The starting design is an 85-residue helical minibinder that rests its second and third helices, and the loop between them, against a universal stress protein from a Planctomycetota bacterium. All the structures and outcomes here are computed predictions, and none has been measured in a lab.

The target sequence: MFSRILVPVDFSPKNERAIATAREMARGKPKGRVTLLHVIEPVEGEWDKELEGFYEKLESRAANEMTRLMESLGDGDFKAESVIVVGNRLKEIVQRAGDHDLVILSSHPIALDDPQRGGLTVSYRAAILAPCPVLLVK

The starting binder: QKKTLRERLEEIKELFKKSTGDGKKKLKAMIKALEKMVNANEDGDDGFSQDHLDFIKEILEKLKNSKSPQAKKIIKAIIELLEEL

On helix 3, the binder's F55 nestles against target V43, W47 and F54, and its I59 meets target L51. Nearby, binder D51 hydrogen-bonds to target H38, while binder D54 and E58 form salt bridges with target R61. Helix 2 offers K26 to target E50 and K32 to target V43 and E44. From the loop, binder D45 reaches target T121 and V122, and binder D46 pairs with target K14. Each new design is built on and compared with the baseline, the best design so far.

What happens with A29->E in helix 2 and E58->D in helix 3? Predicted affinity falls sharply. Binder A29 only grazes target V43, W47 and L51, while E58 lies against target F54 and pairs with K57 and R61. The mutant cannot be placed reliably. A charge beside that greasy trio could be costly, as could shortening the acid at 58, and this design cannot separate them.

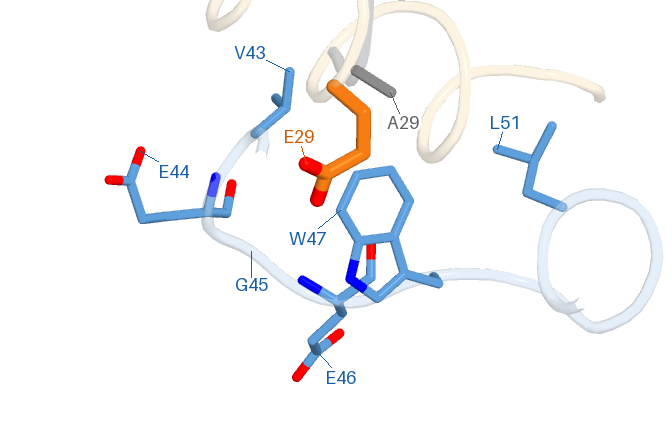
A29->E laid onto the baseline pose, with the old side chain gray, the new one orange, and target V43, E44, W47 and L51 among the residues in blue. These views use one predicted model apiece and draw its polar contacts as dashes; the discussion ignores those that don't recur across predictions.

How about A33->E in helix 2 with G47->D in the loop? The pair is predicted to be very harmful. Binder A33 sits at the edge of target V43, and G47 skims target D10 and R89. No dependable binding mode emerges afterward. The new aspartate might repel D10 or cost the loop its glycine flexibility, though the glutamate could equally be responsible.

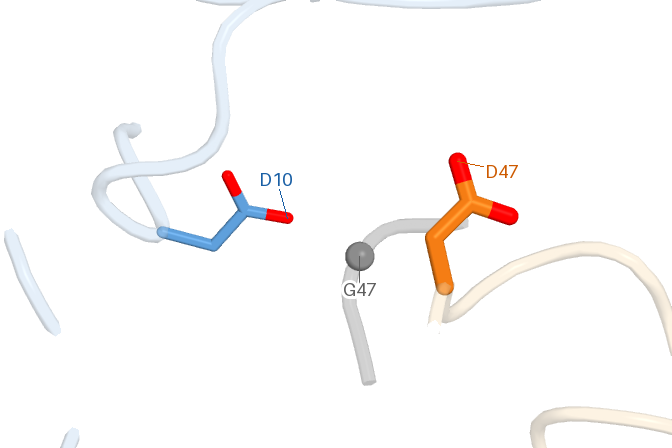
G47->D overlaid on the baseline pose, beside target D10.

What does A29->S do alone? It is expected to reduce affinity, and the binder's position becomes uncertain. Serine adds just a hydroxyl, but a hydroxyl needs a hydrogen-bond partner. The largely nonpolar patch of target V43, W47 and L51 probably suits alanine's plain methyl group better.

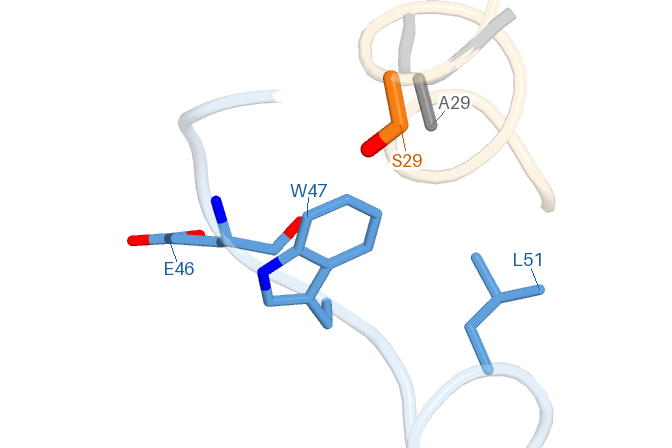
A29->S overlaid on the baseline pose, near target E46, W47 and L51.

And K36->R in helix 2 together with D54->K in helix 3? These mutations are predicted to diminish binding. Binder K36 has only glancing contact with target P42, V43 and E44, whereas D54 forms a salt bridge with target R61. The new contacts are unclear. Facing an arginine with a lysine is a plausible source of repulsion, but neither mutation is tested alone.

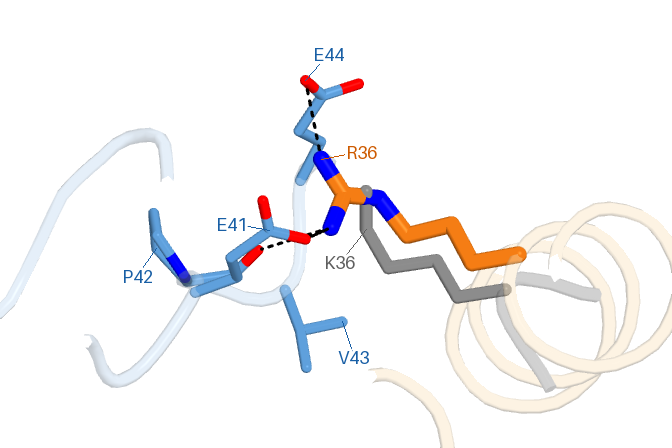
K36->R beside target E41, P42, V43 and E44.

Does K26->R in helix 2 make a difference? Predicted affinity holds about level, so the starting design remains the baseline. The lysine lies along target E50 and forms a salt bridge with it. Arginine keeps the bridge without the close packing, and binder F55 loses touch with target W47. Either positive side chain appears to serve here.

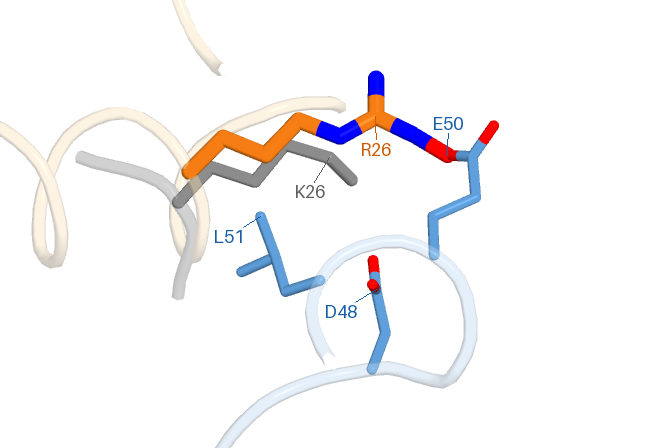
K26->R with target D48, E50 and L51.

What comes of K62->A in helix 3? Predicted affinity rises, and this design becomes the baseline. The lysine hardly reaches target E50, but the alanine settles against target F54, suggesting that a small nonpolar group suits that ring. Contacts shift elsewhere too. Binder K25 gains a salt bridge with target D48, and binder K26 trades its bridge to target E50 for contact with F54. Binder F55 and I59 let go of target W47 and L51, respectively.

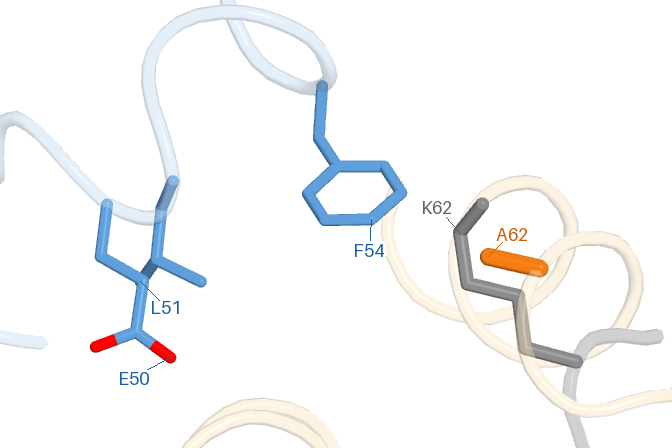
K62->A with target E50, L51 and F54.

How does helix 2 respond to A33->P? The mutation is expected to reduce affinity greatly. Both residues merely brush target V43. Binder K26 even regains target E50, and binder D51 meets target L58, so the contacts do not explain the loss. Proline lacks the backbone hydrogen that a helix uses for bonding, which makes a strained helix the likely cause.

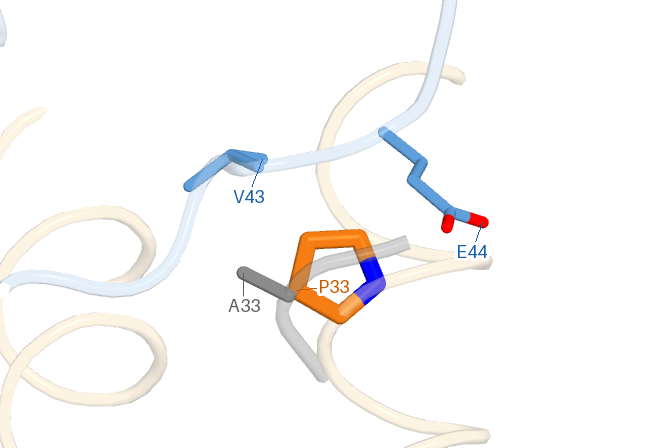
A33->P next to target V43 and E44.

What about I59->Y in helix 3? Predicted affinity drops steeply. In the baseline, the isoleucine leans on target F54, and with tyrosine there is no convincing docked arrangement. A long, rigid ring with a polar tip may simply not fit the space that a compact hydrophobic side chain fills.

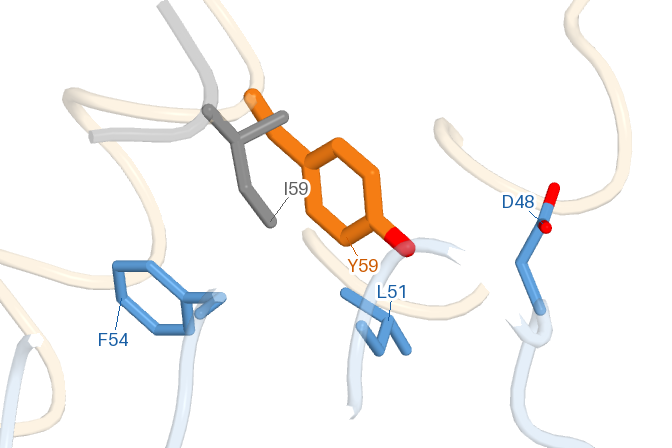
I59->Y with target D48, L51 and F54.

One turn back along the helix, what does F55->T do? It is predicted to diminish binding severely. The binder's phenylalanine now sits among target V43, F54, Y55 and L58, and the threonine version has no well-defined placement. Small and partly polar, threonine presumably leaves much of this hydrophobic hollow unfilled.

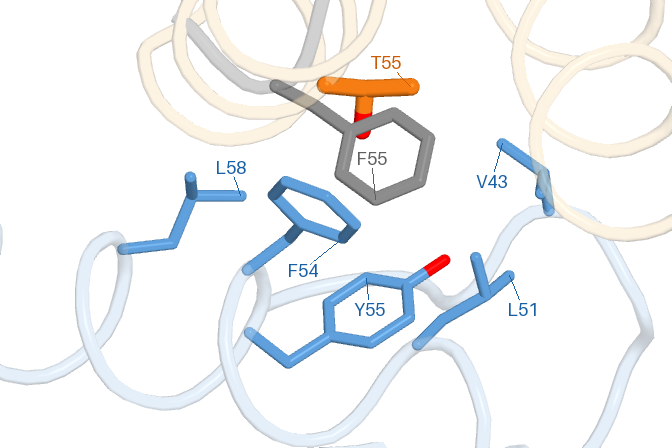
F55->T overlaid on the baseline pose, among target V43, L51, F54, Y55 and L58.

Where does H52->K, also in helix 3, lead? To a large fall in predicted affinity. The histidine makes only faint contact with target E41, and the mutant's contacts cannot be read with confidence. A lysine near a glutamate sounds attractive, so the contacts offer little explanation. Perhaps the compact ring matters to the local fit.

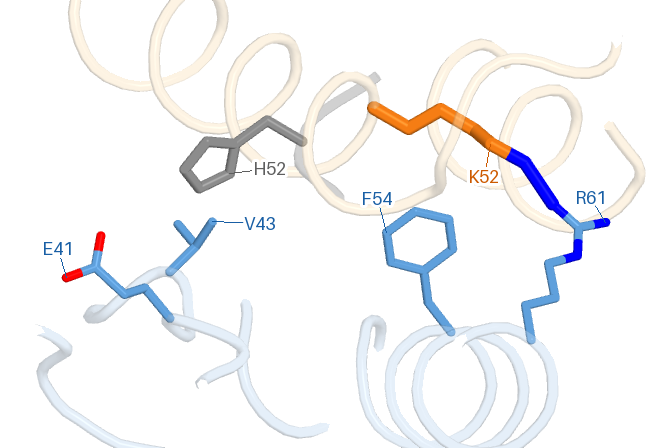
H52->K with target E41, V43, F54 and R61.

What is the effect of K32->A in helix 2? It is predicted to be harmless, but brings no gain and is not kept. In the baseline, the lysine rests on target V43 and E44 and forms a salt bridge with the latter. Alanine retains only V43, while binder K26 recovers its bridge to target E50. The E44 pairing seems dispensable, or else that recovery offsets it.

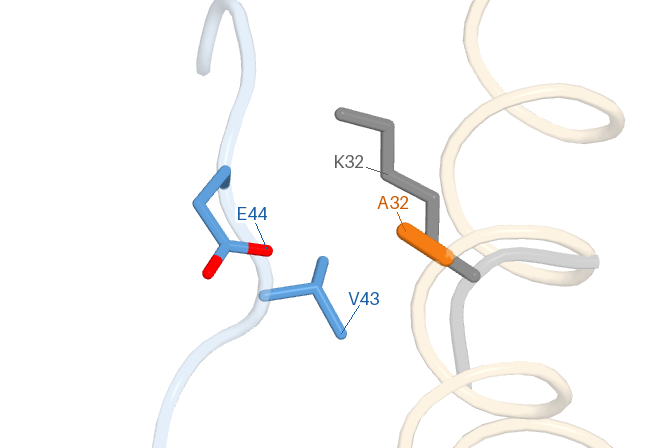
K32->A beside target V43 and E44.

In the loop, how does D46->N fare? Predicted affinity is essentially unchanged, and the baseline stands. The neutral amide gives up the salt bridge with target K14 and just skims target H108. Meanwhile, binder K26 pairs with target E50, and binder H52 hydrogen-bonds to the backbone of target E41, which may compensate.

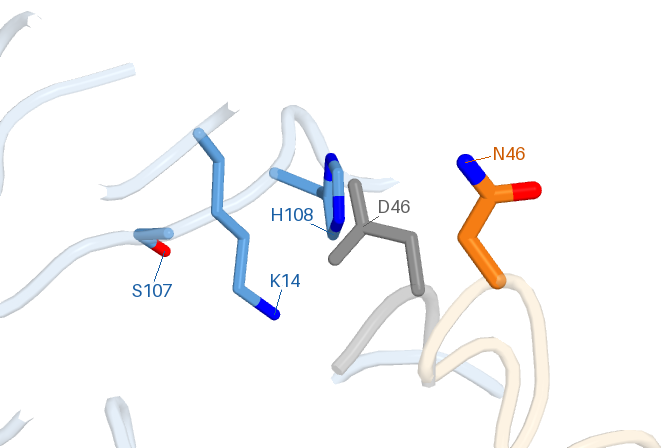
D46->N with target K14, S107 and H108.

Staying in the loop, what do D45->E and F48->Y do together? They are predicted to boost binding, and both join the baseline. Binder E45 keeps the aspartate's contact with target T121 and adds a hydrogen bond to the V122 backbone, one the starting design has but the previous baseline lacks. Neither aromatic residue at 48 holds a steady target contact. Elsewhere, binder D43 gains packing against target L120 and a salt bridge with R125, and binder K26 swaps target F54 for a bridge to E50. Binder K25 releases target D48, and binder E42 loses a backbone hydrogen bond to target R117. Glutamate's longer reach may seat the loop better, but the credit belongs to the pair.

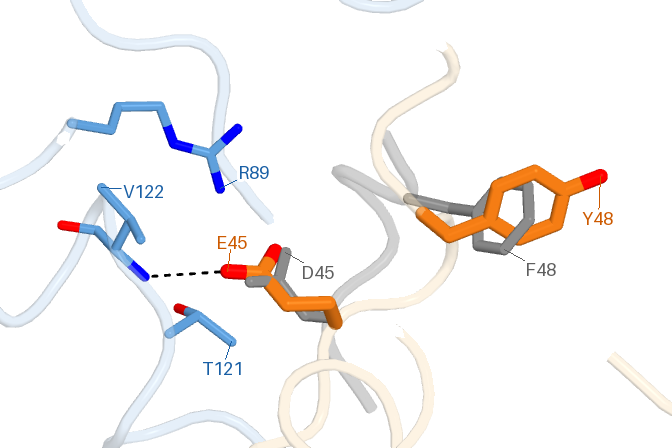
D45->E and F48->Y with target R89, T121 and V122.

What happens when E58->D is made by itself? It is expected to enhance affinity, and it is carried forward. The shorter acid on helix 3 still lies against target F54 and pairs with R61, though no longer with K57. Binder K25 regains target D48, binder K26 returns to target F54, and binder H52 exchanges packing against target E41 for a hydrogen bond to its backbone. A shorter side chain may let both helices settle more comfortably. This also points to A29->E as the problem in the first design, although the background has since changed.

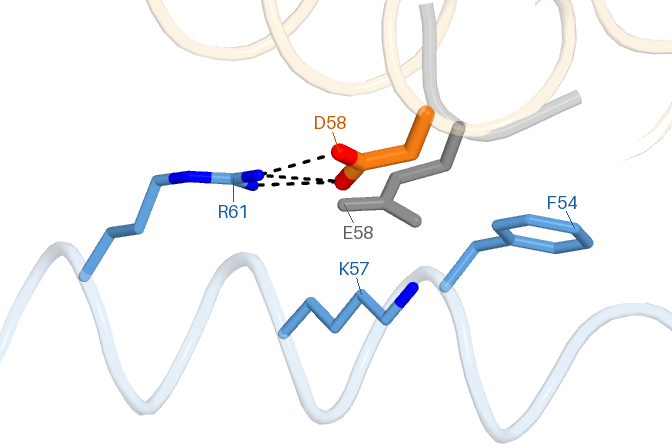
E58->D with target F54, K57 and R61.

Back in helix 2, what about A33->V? Predicted affinity falls. Valine makes no more of target V43 than alanine does. Binder K36 gains a hydrogen bond to the backbone of target P42, while binder H52 loses its bond to target E41. That loss may matter, and so may valine's branching, since valine and proline are both poorer helix formers than alanine.

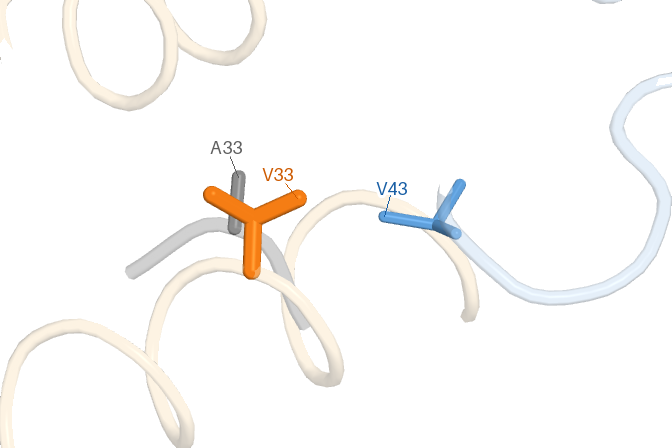
A33->V next to target V43.

How does K36->R do when paired with D51->E? The combination is predicted to be harmful. Binder R36 stays on the fringe, near target E41, P42 and V43. On helix 3, E51 keeps the hydrogen bond to target H38 and presses against H38 and L58, but binder H52 again loses its bond to the target backbone. The longer acid may nudge the helix, though the arginine, present in another losing pair, cannot be cleared.

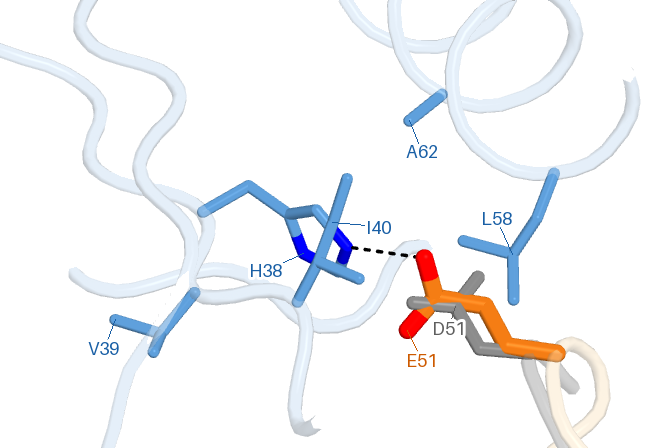
D51->E with target H38, V39, I40, L58 and A62.

What follows from K25->R in helix 2 plus D54->F in helix 3? Predicted affinity barely moves, and neither is kept. The arginine retains the salt bridge to target D48 and adds E50. Where the aspartate touches target R61, the phenylalanine spreads across K57, L58 and R61. Binder D51 takes over the R61 salt bridge from binder D58, and binder F55 loses target L58, among other shifts. The gains and losses appear to cancel.

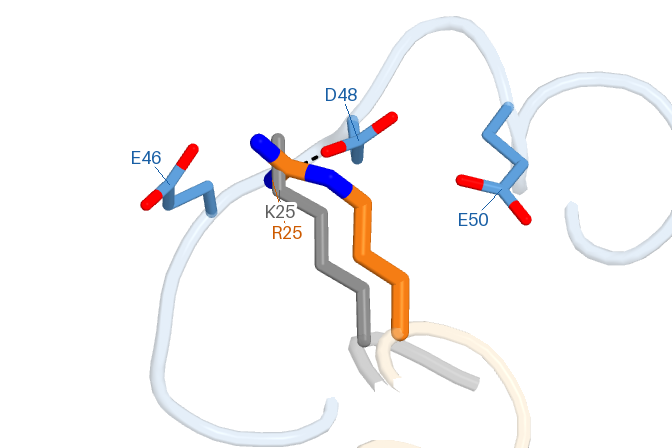
K25->R with target E46, D48 and E50.

How does F55->Y turn out? It is expected to reduce affinity drastically, and the model finds no trustworthy placement. Tyrosine keeps the ring that fits among target V43, F54, Y55 and L58, but its hydroxyl may lack room or a bonding partner. Together with the threonine result, this suggests a site that is particular about size and polarity.

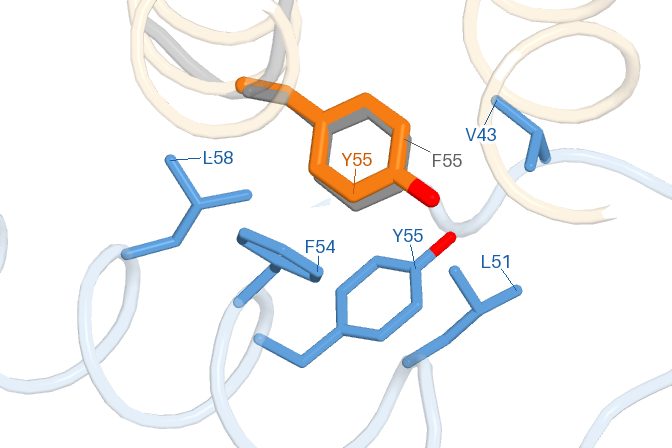
F55->Y overlaid on the baseline pose, among target V43, L51, F54, Y55 and L58.

And D51->S in helix 3? Predicted affinity falls a long way, so the aspartate stays. Serine touches target L58 but loses the hydrogen bond to target H38. It is probably too short to reach the histidine, and it lacks the charge that makes a carboxylate such a good acceptor.

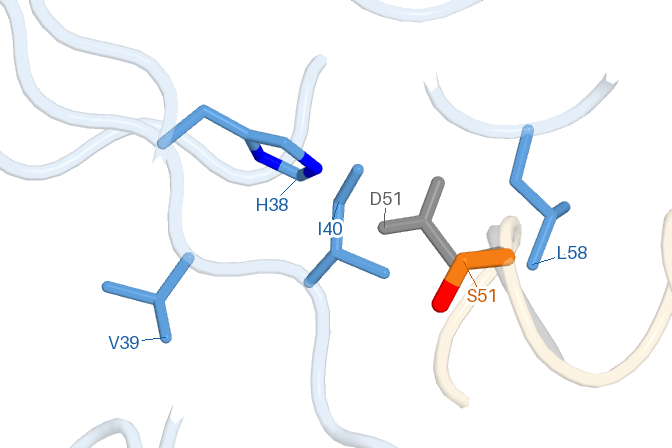
D51->S with target H38, V39, I40 and L58.

The best design overall carries D45->E, F48->Y, E58->D and K62->A. It is predicted to bind far better than the starting design, with a confidently modelled interface.

Its sequence: QKKTLRERLEEIKELFKKSTGDGKKKLKAMIKALEKMVNANEDGEDGYSQDHLDFIKDILEALKNSKSPQAKKIIKAIIELLEEL

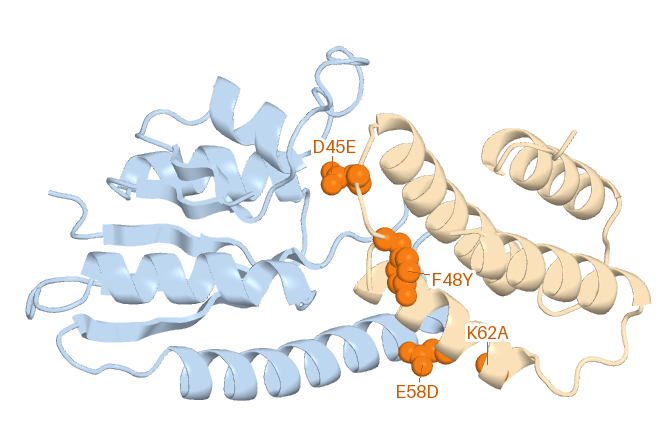
The final complex, with the target pale blue, the binder pale orange and the side chains that differ from the start as orange spheres.

For this target, the predictions favor a closely fitted hydrophobic center on helix 3. Binder position 55 wants phenylalanine against target V43, F54, Y55 and L58, supported by isoleucine at 59 and alanine at 62 against target F54. Beside that center, they favor aspartate at binder 51 for target H38, histidine at 52 for the backbone of target E41, and aspartate at 58 for target R61.

Farther out, the favored binder has positive side chains at 25 and 26 facing target D48 and E50, and alanines at 29 and 33. Its loop carries E45 and Y48 together, with E45 bonding to the backbone of target V122 and the neighboring binder D43 pairing with target R125. Binder positions 32 and 46 appear more forgiving. The predictions argue against polar groups at 29, poor helix formers at 33, serine at 51, lysine at 52, threonine at 55, and tyrosine at either 55 or 59.